The target is a putative glutamine amidotransferase from Microbacterium.

Target sequence: MPTAALFHIRDTRPDAPHYQDLLDELNAGAMTALRDAGWHAQLHAATEHPLDDLLGAARSADVVVILGGEDVDPRTYGTTDSRPDWTPYDTAADEAQLAIIRDTAAAGRPLLGICRGMQLVNVAFGGTLHQHIDGHRGSRSAPFVATEVRFDRPDPISTAGDHLCSHHQSVDRLGEGLDATARAADGTVEAVRHRELPVWAYQWHLEHRRSAARQLVPAMAALRASVRTGEASDRS

Starting minibinder sequence: GEVRRRLLGQAKELRARFADLSPRLRRLLSEAIRALEENTDESPETERRLAALARRALHAVGAEQGLYSIN

Modelled complex:
């Protein structure tokens, strides 16, 4: 049974129950779809456990997943914070999740970044983010928009339904070793892959309940298969 | 200090900007504003605690009023 370690920011937000419900629905979409596909999947809160325990969980998994959530602190990518203080981020979560990404990638272990997770992948490799963009989120009552995404190479999920976006940050300068593999019509980077490491990331919510069976599950399977040994050729 | 004054200004801005905040969110902002205005201790520990309290209120309003998305 393949194992997945999924990392989100925190388990509860008592002061933001509607936002918490939205994230709970996305996390449940990921967990249900992976378990239905035969994965042993475990969800970990990056701010609620010692870093050594989080790294241990990541190192024991077949695939590591970094989930969506609050904004990334601009100080993590060397930019002066110019946004109002009501824009939520959690610097401790950023630091823990960056450490998980770097540890996993350095060992050549497979990692998937989703939404915020893609942004953190980019930052982990030295890239930067646009602190705000328009056009990639819906309203408070309907927070997802279907985005047209063009892939410049074959991808396991490039034709697998709608690309449901709900983000207002995006990749600016790509991190070292990363290629942008898909873009929206406005030029926003919607997917990246590392050229040599098994690190894939998507900016939209492929874990959304409407998408997870057709997008998250095939992406996880393909990413895991890309690093399995014994039957695969390394002549690429 | 300057961080306290900035956070206080932003909390008052959100309270004024969103006349229809839920009673819970309005109380959360008002409690943060009161703590920022009334505490005169300028120790680094107190500054950090007040900043954390204020940011929690600001983030809750931002999240619940849809000022940002799930990245």
């Amino acid at each position: 049974m393949p194992t997945a370690a999924l990392f989100h920011i925190r388990d509860t937000r008592p002061d933001a129950p509607h936002y918490q419900d939205l994230l709970d629905e996305l996390n449940a979409g990921a967990m249900t779809a992976l378990r239905d596909a035969g994965w042993h999947a475990q969800l970990h809160a990056a701010t609620e456990h010692p870093l050594d325990d989080l790294l241990g969980a990541a190192r024991s998994a077949d695939v590591v997943v970094i989930l969506g959530g609050e904004d990334v602190d601009p100080r993590t990518y060397g930019t002066t914070d110019s946004r109002p203080d009501w824009t939520p981020y959690d610097t401790a979560a950023d630091e823990a999740q960056l450490a998980i990404i770097r540890d996993t990638a350095a060992a050549g272990r497979p990692l998937l970044g989703i939404c915020r997770g893609m942004q953190l992948v980019n930052v982990a490799f030295g890239g930067t983010l646009h602190q705000h963009i328009d056009g990639h989120r819906g309203s408070r009552s309907a927070p997802f928009v279907a985005t047209e995404v063009r892939f410049d190479r074959p991808d396991p999920i490039s034709t697998a339904g709608d690309h449901l976006c709900s983000h207002h940050q995006s990749v600016d300068r790509l991190g070292e070793g990363l290629d942008a593999t898909a873009r929206a019509a406005d030029g926003t980077v919607e997917a990246v892959r590392h050229r040599e490491l098994p690190v894939w990331a998507y900016q939209w919510h492929l874990e959304h309940r409407r998408s997870a069976a057709r997008q998250l599950v095939p992406a996880m399977a393909a990413l895991r298969a890309s690093v399995r040994t014994g039957e695969a050729s390394d002549r690429s | 200090g300057e961080v306290r004054r900035r956070l206080l200004g932003q909390a008052k801005e959100l309270r004024a900007r969103f006349a229809d905040l839920s009673p819970r969110l309005r109380r959360l902002l008002s409690e943060a504003i009161r703590a920022l205005e009334e505490n005169t201790d300028e120790s680094p520990e107190t500054e950090r605690r007040l900043a954390a309290l204020a940011r929690r209120a600001l983030h809750a309003v931002g999240a619940e009023q849809g000022l940002y998305s799930i990245n």

All structures and binding effects here are predicted rather than measured, so they may be mistaken.

In terms of binding, is the Ala60Tyr design an improvement or a regression over its parent, the starting minibinder?

Prediction: A regression. Ala60, in the binder's third helix, rests against the target's Asp15. With tyrosine there, no reliable bound structure emerges. A likely reason is that a space suited to a methyl group cannot take an aromatic ring. The parent stays.

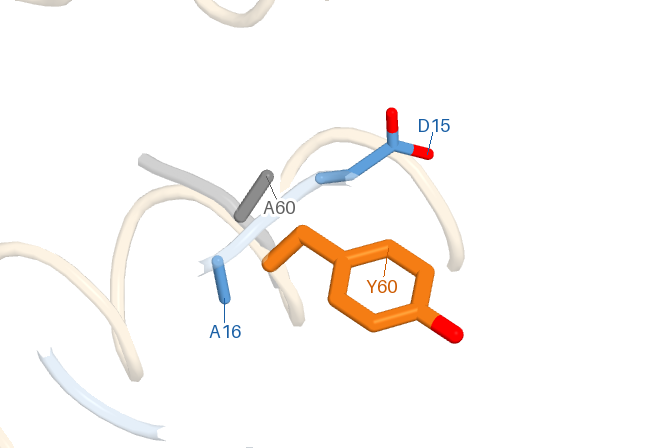
Ala60Tyr, with the old side chain in gray, the new one in orange and the target's Asp15 and Ala16 in blue. Only one of the repeated predictions is pictured each time, with dashes for its possible hydrogen bonds; a bond that most other predictions lack is treated as absent in the text.

Is the Glu64Trp design a stronger binder?

Prediction: No, it is expected to be weaker. Glu64, in the third helix, lies against target Ala16, Pro17 and His18 and hydrogen bonds to the backbone of His18 and Tyr19, while its own backbone bonds to target Arg140. A carboxylate suits the exposed backbone NH groups at the start of a helix. Tryptophan cannot accept those bonds, which may be why its design has no dependable placement.

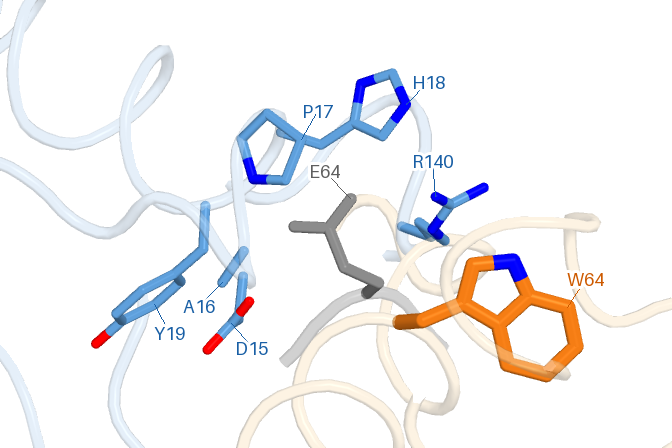
Glu64Trp laid onto the parent's pose, beside target Asp15 through Tyr19 and Arg140.

Is Glu64Leu harmful or helpful to the complex with the target?

Prediction: Harmful. The binding mode again becomes uncertain. Leucine is much smaller than tryptophan and comfortable in a helix, so bulk alone is an unlikely explanation. Both replacements lack the carboxylate that appears to cap the target's helix at His18 and Tyr19. Glu64 is retained.

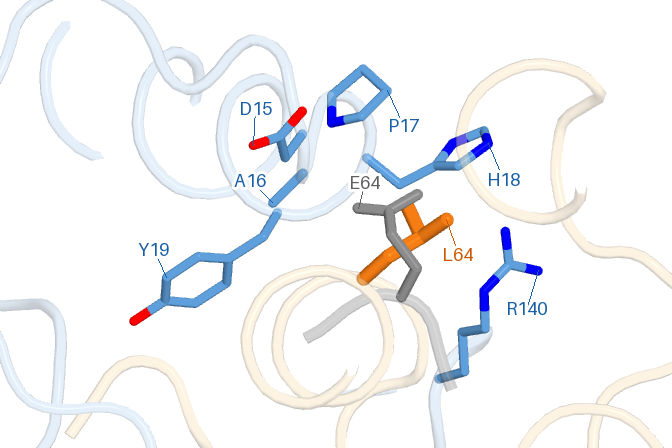
Glu64Leu near the target's Pro17, His18, Tyr19 and Arg140.

How would Ile70Arg change the binder's engagement with the target?

Prediction: It greatly weakens modelled engagement. Ile70, in the binder's C-terminal loop, nestles among target Leu22, Leu23, Leu26, Gly68, Phe144 and His205, and pairs backbone to backbone with Ser166. The arginine design finds no convincing fit, probably because a long, charged side chain is costly to bury in this largely hydrophobic pocket. Isoleucine stays.

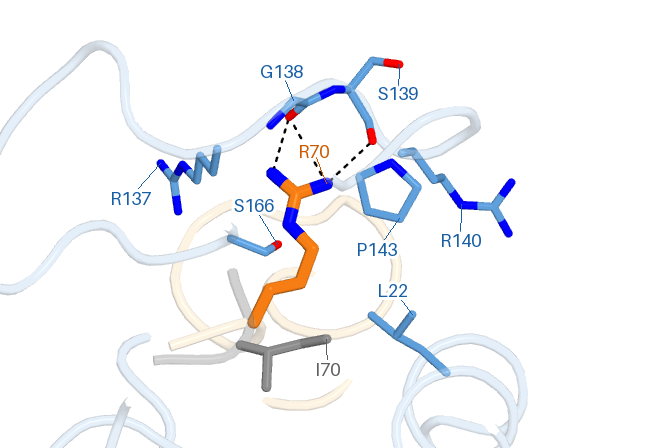
Ile70Arg with target residues including Leu22, Arg137, Pro143 and Ser166.

Does Leu58Trp improve on the parent's binding or set it back?

Prediction: It sets it back. Leu58, in the third helix, sits against target Asp85 and Trp86. The mutant's position on the target is unresolved, so its contacts are unknown. Tryptophan is also hydrophobic, which points to size or shape as the problem. Leucine is kept.

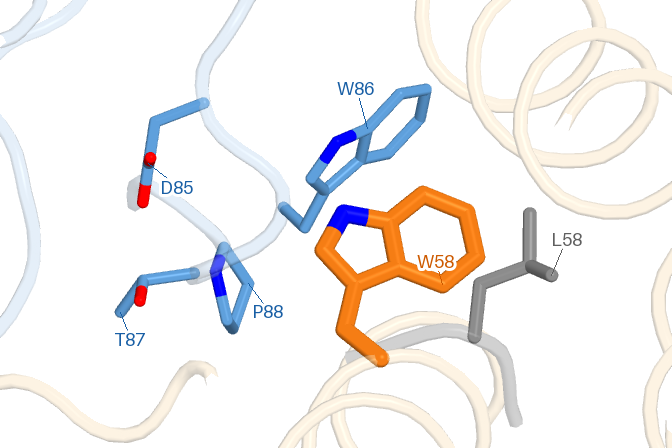
Leu58Trp beside the target's Asp85, Trp86, Thr87 and Pro88.

Does Arg6Gly make a stronger binder?

Prediction: No, it is expected to bind about as well. Arg6, in the first helix, forms a salt bridge with target Asp85, whereas glycine makes no lasting contact. The bridge seems dispensable, perhaps because the binder's Gln10 and Arg55 also engage Asp85 in the parent. With no gain, the mutation is not adopted.

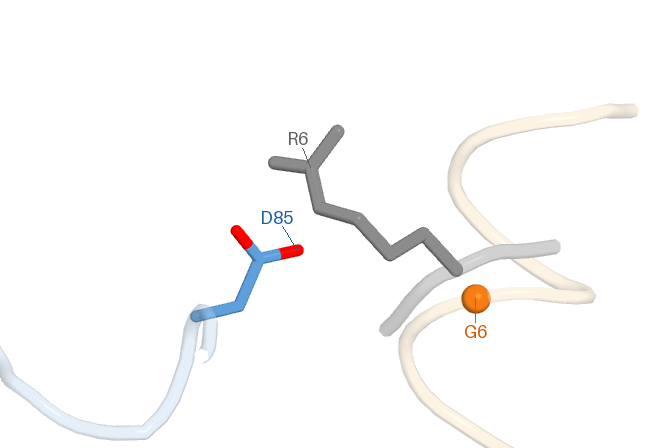
Arg6Gly next to the target's Asp85.

Does Arg6Tyr help or harm the complex?

Prediction: It harms it. The salt bridge to target Asp85 is no longer possible, and no trustworthy complex is found. Since glycine gives up that bridge without evident cost, the penalty more plausibly comes from accommodating the ring. Arg6 remains.

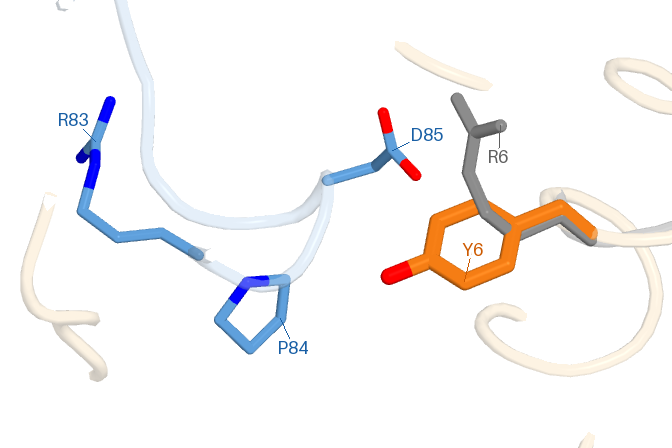
Arg6Tyr laid onto the parent's pose, near target Arg83, Pro84 and Asp85.

What does Gln65Met do to engagement with the target?

Prediction: It greatly strengthens modelled engagement. In the third helix, glutamine and methionine alike only graze target Arg140. Elsewhere, binder Ile70 gains contact with target Tyr19, while binder Gln10 leaves target Pro84 and binder Asn71 loses a hydrogen bond to target Gln169. These shifts do not readily explain so large a gain. This design becomes the parent.

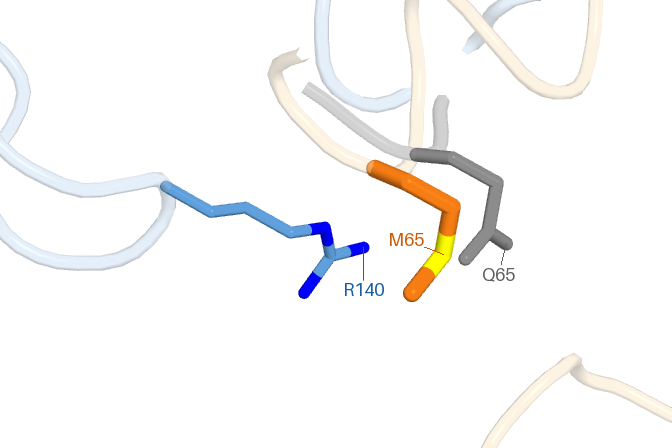
Gln65Met beside the target's Arg140.

For binding, is Leu14Glu an improvement or a regression over the parent?

Prediction: A large regression. Leu14, in the first helix, leans on target Trp86, but glutamate holds no stable contact. Binder Gln10 also lets go of target Asp85, and new contacts from binder Leu28 to target Asp15 and binder His59 to target Glu70 do not compensate. A negative charge is probably a poor substitute for nonpolar cover on the tryptophan. Leu14 stays.

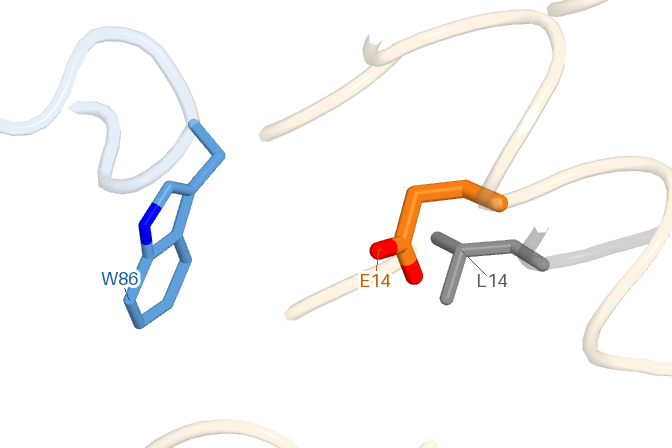
Leu14Glu next to the target's Trp86.

Is the His59Arg design a stronger binder?

Prediction: No, it is computed to be weaker. At this third-helix position, arginine reproduces histidine's hydrogen bond to the backbone of target Asp85 and its packing with Trp86 and Pro88. Farther along, binder Gly66 loses its backbone bond to target Arg137. The local contacts leave the decline unexplained, and histidine is kept.

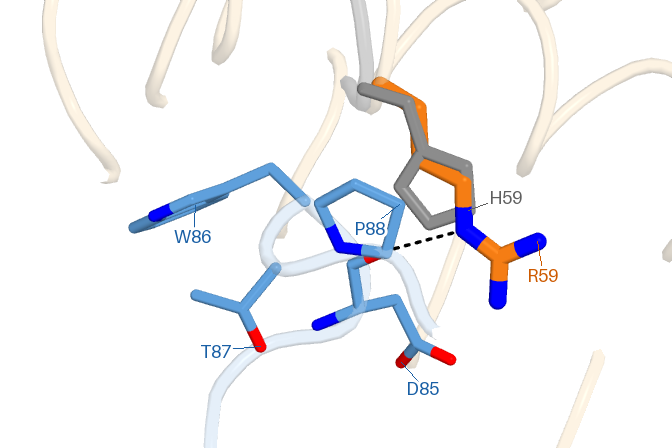
His59Arg alongside target Asp85, Trp86, Thr87 and Pro88.

Is Leu7Tyr harmful or helpful to the complex?

Prediction: Harmful. Leu7, in the first helix, touches target Asp85, while tyrosine finds no consistent partner. Asp85 also loses its salt bridge with binder Arg55 and its backbone bond with binder Gln10. Binder Arg24 shifts from target Asp15 to Pro14, and binder Leu28 meets Asp15. The larger ring may nudge the helices out of position. The parent is unchanged.

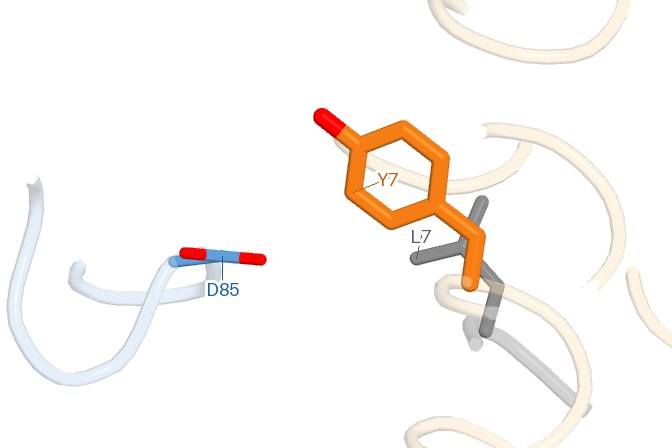
Leu7Tyr near the target's Asp85.

How would Ser69Gly change the binder's engagement with the target?

Prediction: It strengthens computed engagement. Ser69, in the binder's terminal loop, touches target Arg137 and His167 and hydrogen bonds to the backbone of His167 and His168. Glycine keeps only the backbone bond to target Tyr19. However, binder Tyr68 now reaches target Glu70, and binder Ile70 trades contact with target Tyr19 for backbone pairing with Ser166. Glycine's flexibility may let its neighbors settle more comfortably. The mutation is carried forward.

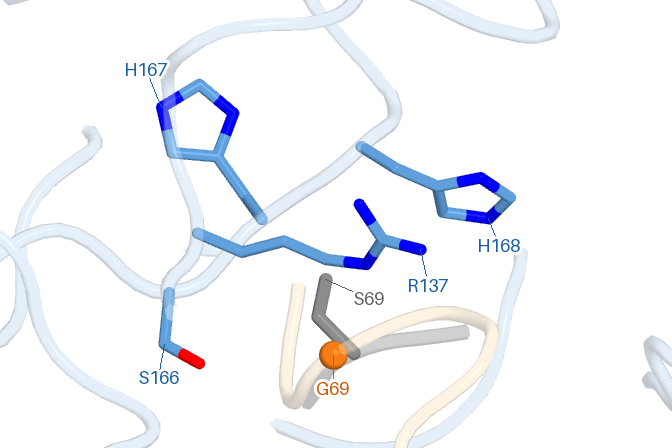
Ser69Gly with the target's Arg137, Ser166, His167 and His168.

In terms of binding, is Tyr68Trp a step forward or back from the parent?

Prediction: Neither; it performs on par. Tyr68, in the terminal loop, contacts target Tyr19, Glu70, Thr87, Pro88 and His168. Tryptophan exchanges His168 for Ala16 and hydrogen bonds to the backbone of target Trp86. Among other shifts, binder Glu64 gains a salt bridge with target Arg140, but binder Arg24 and Arg56 release target Asp15. Gains and losses appear to cancel, and tyrosine stays.

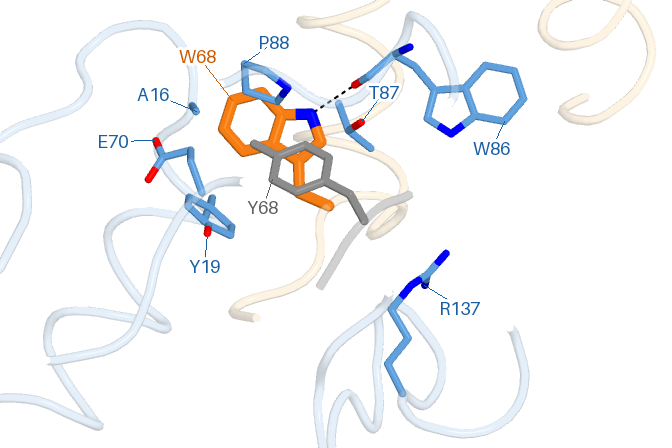
Tyr68Trp among target residues including Ala16, Tyr19, Glu70, Trp86 and Pro88.

Does Gly62Trp make a stronger binder?

Prediction: No, it is expected to be far weaker. Gly62, in the third helix, just brushes target Trp86, and the tryptophan design cannot be placed with confidence. A glycine with little contact need not mark spare room: the helix may lie too close to the target here for a large side chain. Glycine is retained.

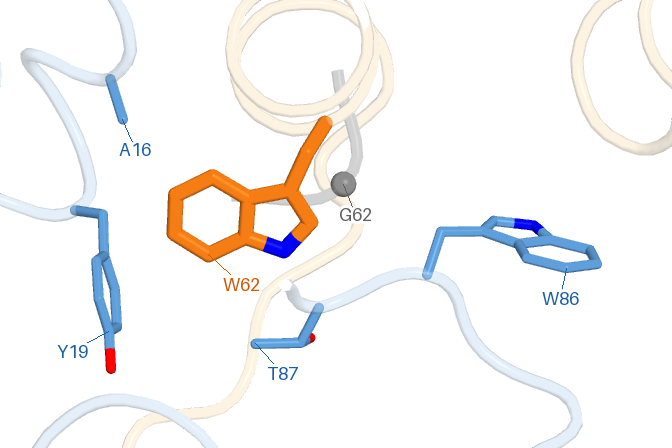
Gly62Trp near the target's Ala16, Tyr19, Trp86 and Thr87.

Does Asn71Gln help or harm the complex?

Prediction: It helps. Asn71, the binder's last residue, hydrogen bonds to target Asp71 and the backbones of Arg116, Ser166, His168 and Gln169. Glutamine keeps these bonds and adds others to the target's Gln119, Gln169 side chain and Gly69 backbone, while its packing moves from Arg116 to His167. Neighboring contacts rearrange too, with binder Ile70 now lying against target Tyr19 and Pro143. The extra methylene plausibly gives the amide better reach in this polar pocket. This design becomes the parent.

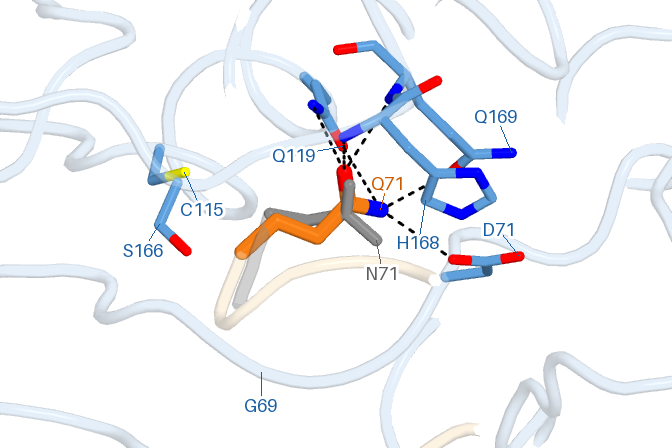
Asn71Gln among target residues including Gly69, Asp71, Gln119, Ser166 and Gln169.

What does Arg24Gln do to engagement with the target?

Prediction: It sharply weakens modelled engagement. Arg24, in the second helix, hydrogen bonds to the backbone of target Asp15, and the shorter, neutral glutamine makes no persistent contact. Reach and positive charge near an acidic residue may both matter. The bond alone is an incomplete explanation, since Tyr68Trp loses it with no net penalty. Arginine stays.

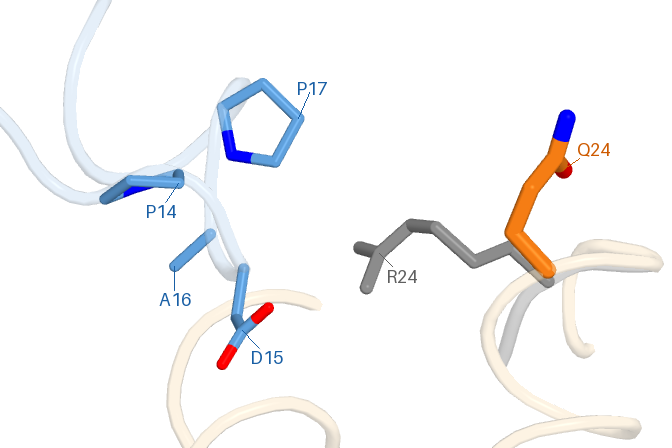
Arg24Gln beside target Pro14, Asp15, Ala16 and Pro17.

For binding, is Gln71Ser an improvement or a regression over the parent?

Prediction: A large regression. At the binder's tip, serine touches target Arg116 and bonds to Gln119, but gives up glutamine's hydrogen bonds to target Gly69, Asp71, Ser166, His168 and Gln169. Binder Arg24 also releases target Asp15, and new first-helix contacts with target Asp85 and Trp86 do not make up the difference. Serine is probably too short to span a pocket that asparagine reaches across and glutamine fills better. Gln71 is kept.

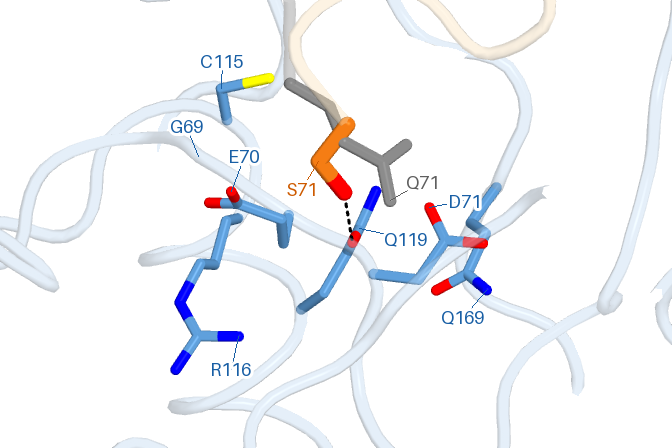
Gln71Ser with target residues including Asp71, Arg116, Gln119 and Gln169.

The best design overall carries Gln65Met, Ser69Gly and Asn71Gln, and is predicted to bind far better than the starting minibinder, with a confidently modelled interface.

Final sequence: GEVRRRLLGQAKELRARFADLSPRLRRLLSEAIRALEENTDESPETERRLAALARRALHAVGAEMGLYGIQ

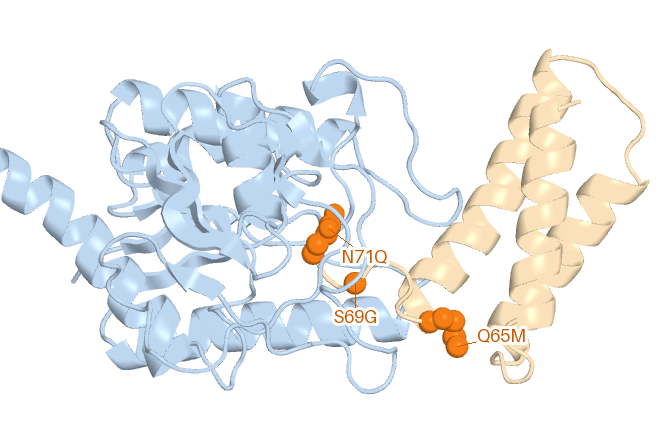
The whole final complex, with the target in pale blue, the binder in pale orange and the side chains changed by Gln65Met, Ser69Gly and Asn71Gln as orange spheres.

Against this target, the predictions favor a binder whose terminal loop serves neighboring pockets of opposite character. Position 70 wants a hydrophobic side chain such as isoleucine against target Leu22, Leu23, Leu26 and Phe144, while position 71 wants a long amide reaching target Asp71, Gln119 and Gln169. Glycine is preferred to serine at binder position 69, and either tyrosine or tryptophan serves at 68.

On the binder's helices, the predictions favor leucines at 7, 14 and 58 and histidine at 59 around the target's Asp85 and Trp86, arginine at 24 by target Asp15, and glutamate at 64 against the backbone of target His18 and Tyr19. Methionine is strongly preferred to glutamine at 65 and rests on target Arg140 in the final model, though the source of its benefit is unclear. The changes to avoid are bulky aromatics at binder positions 6, 7, 58, 60, 62 and 64, charge at the hydrophobic positions 14 and 70, arginine at 59, loss of the carboxylate at 64, and shorter side chains at 24 and 71.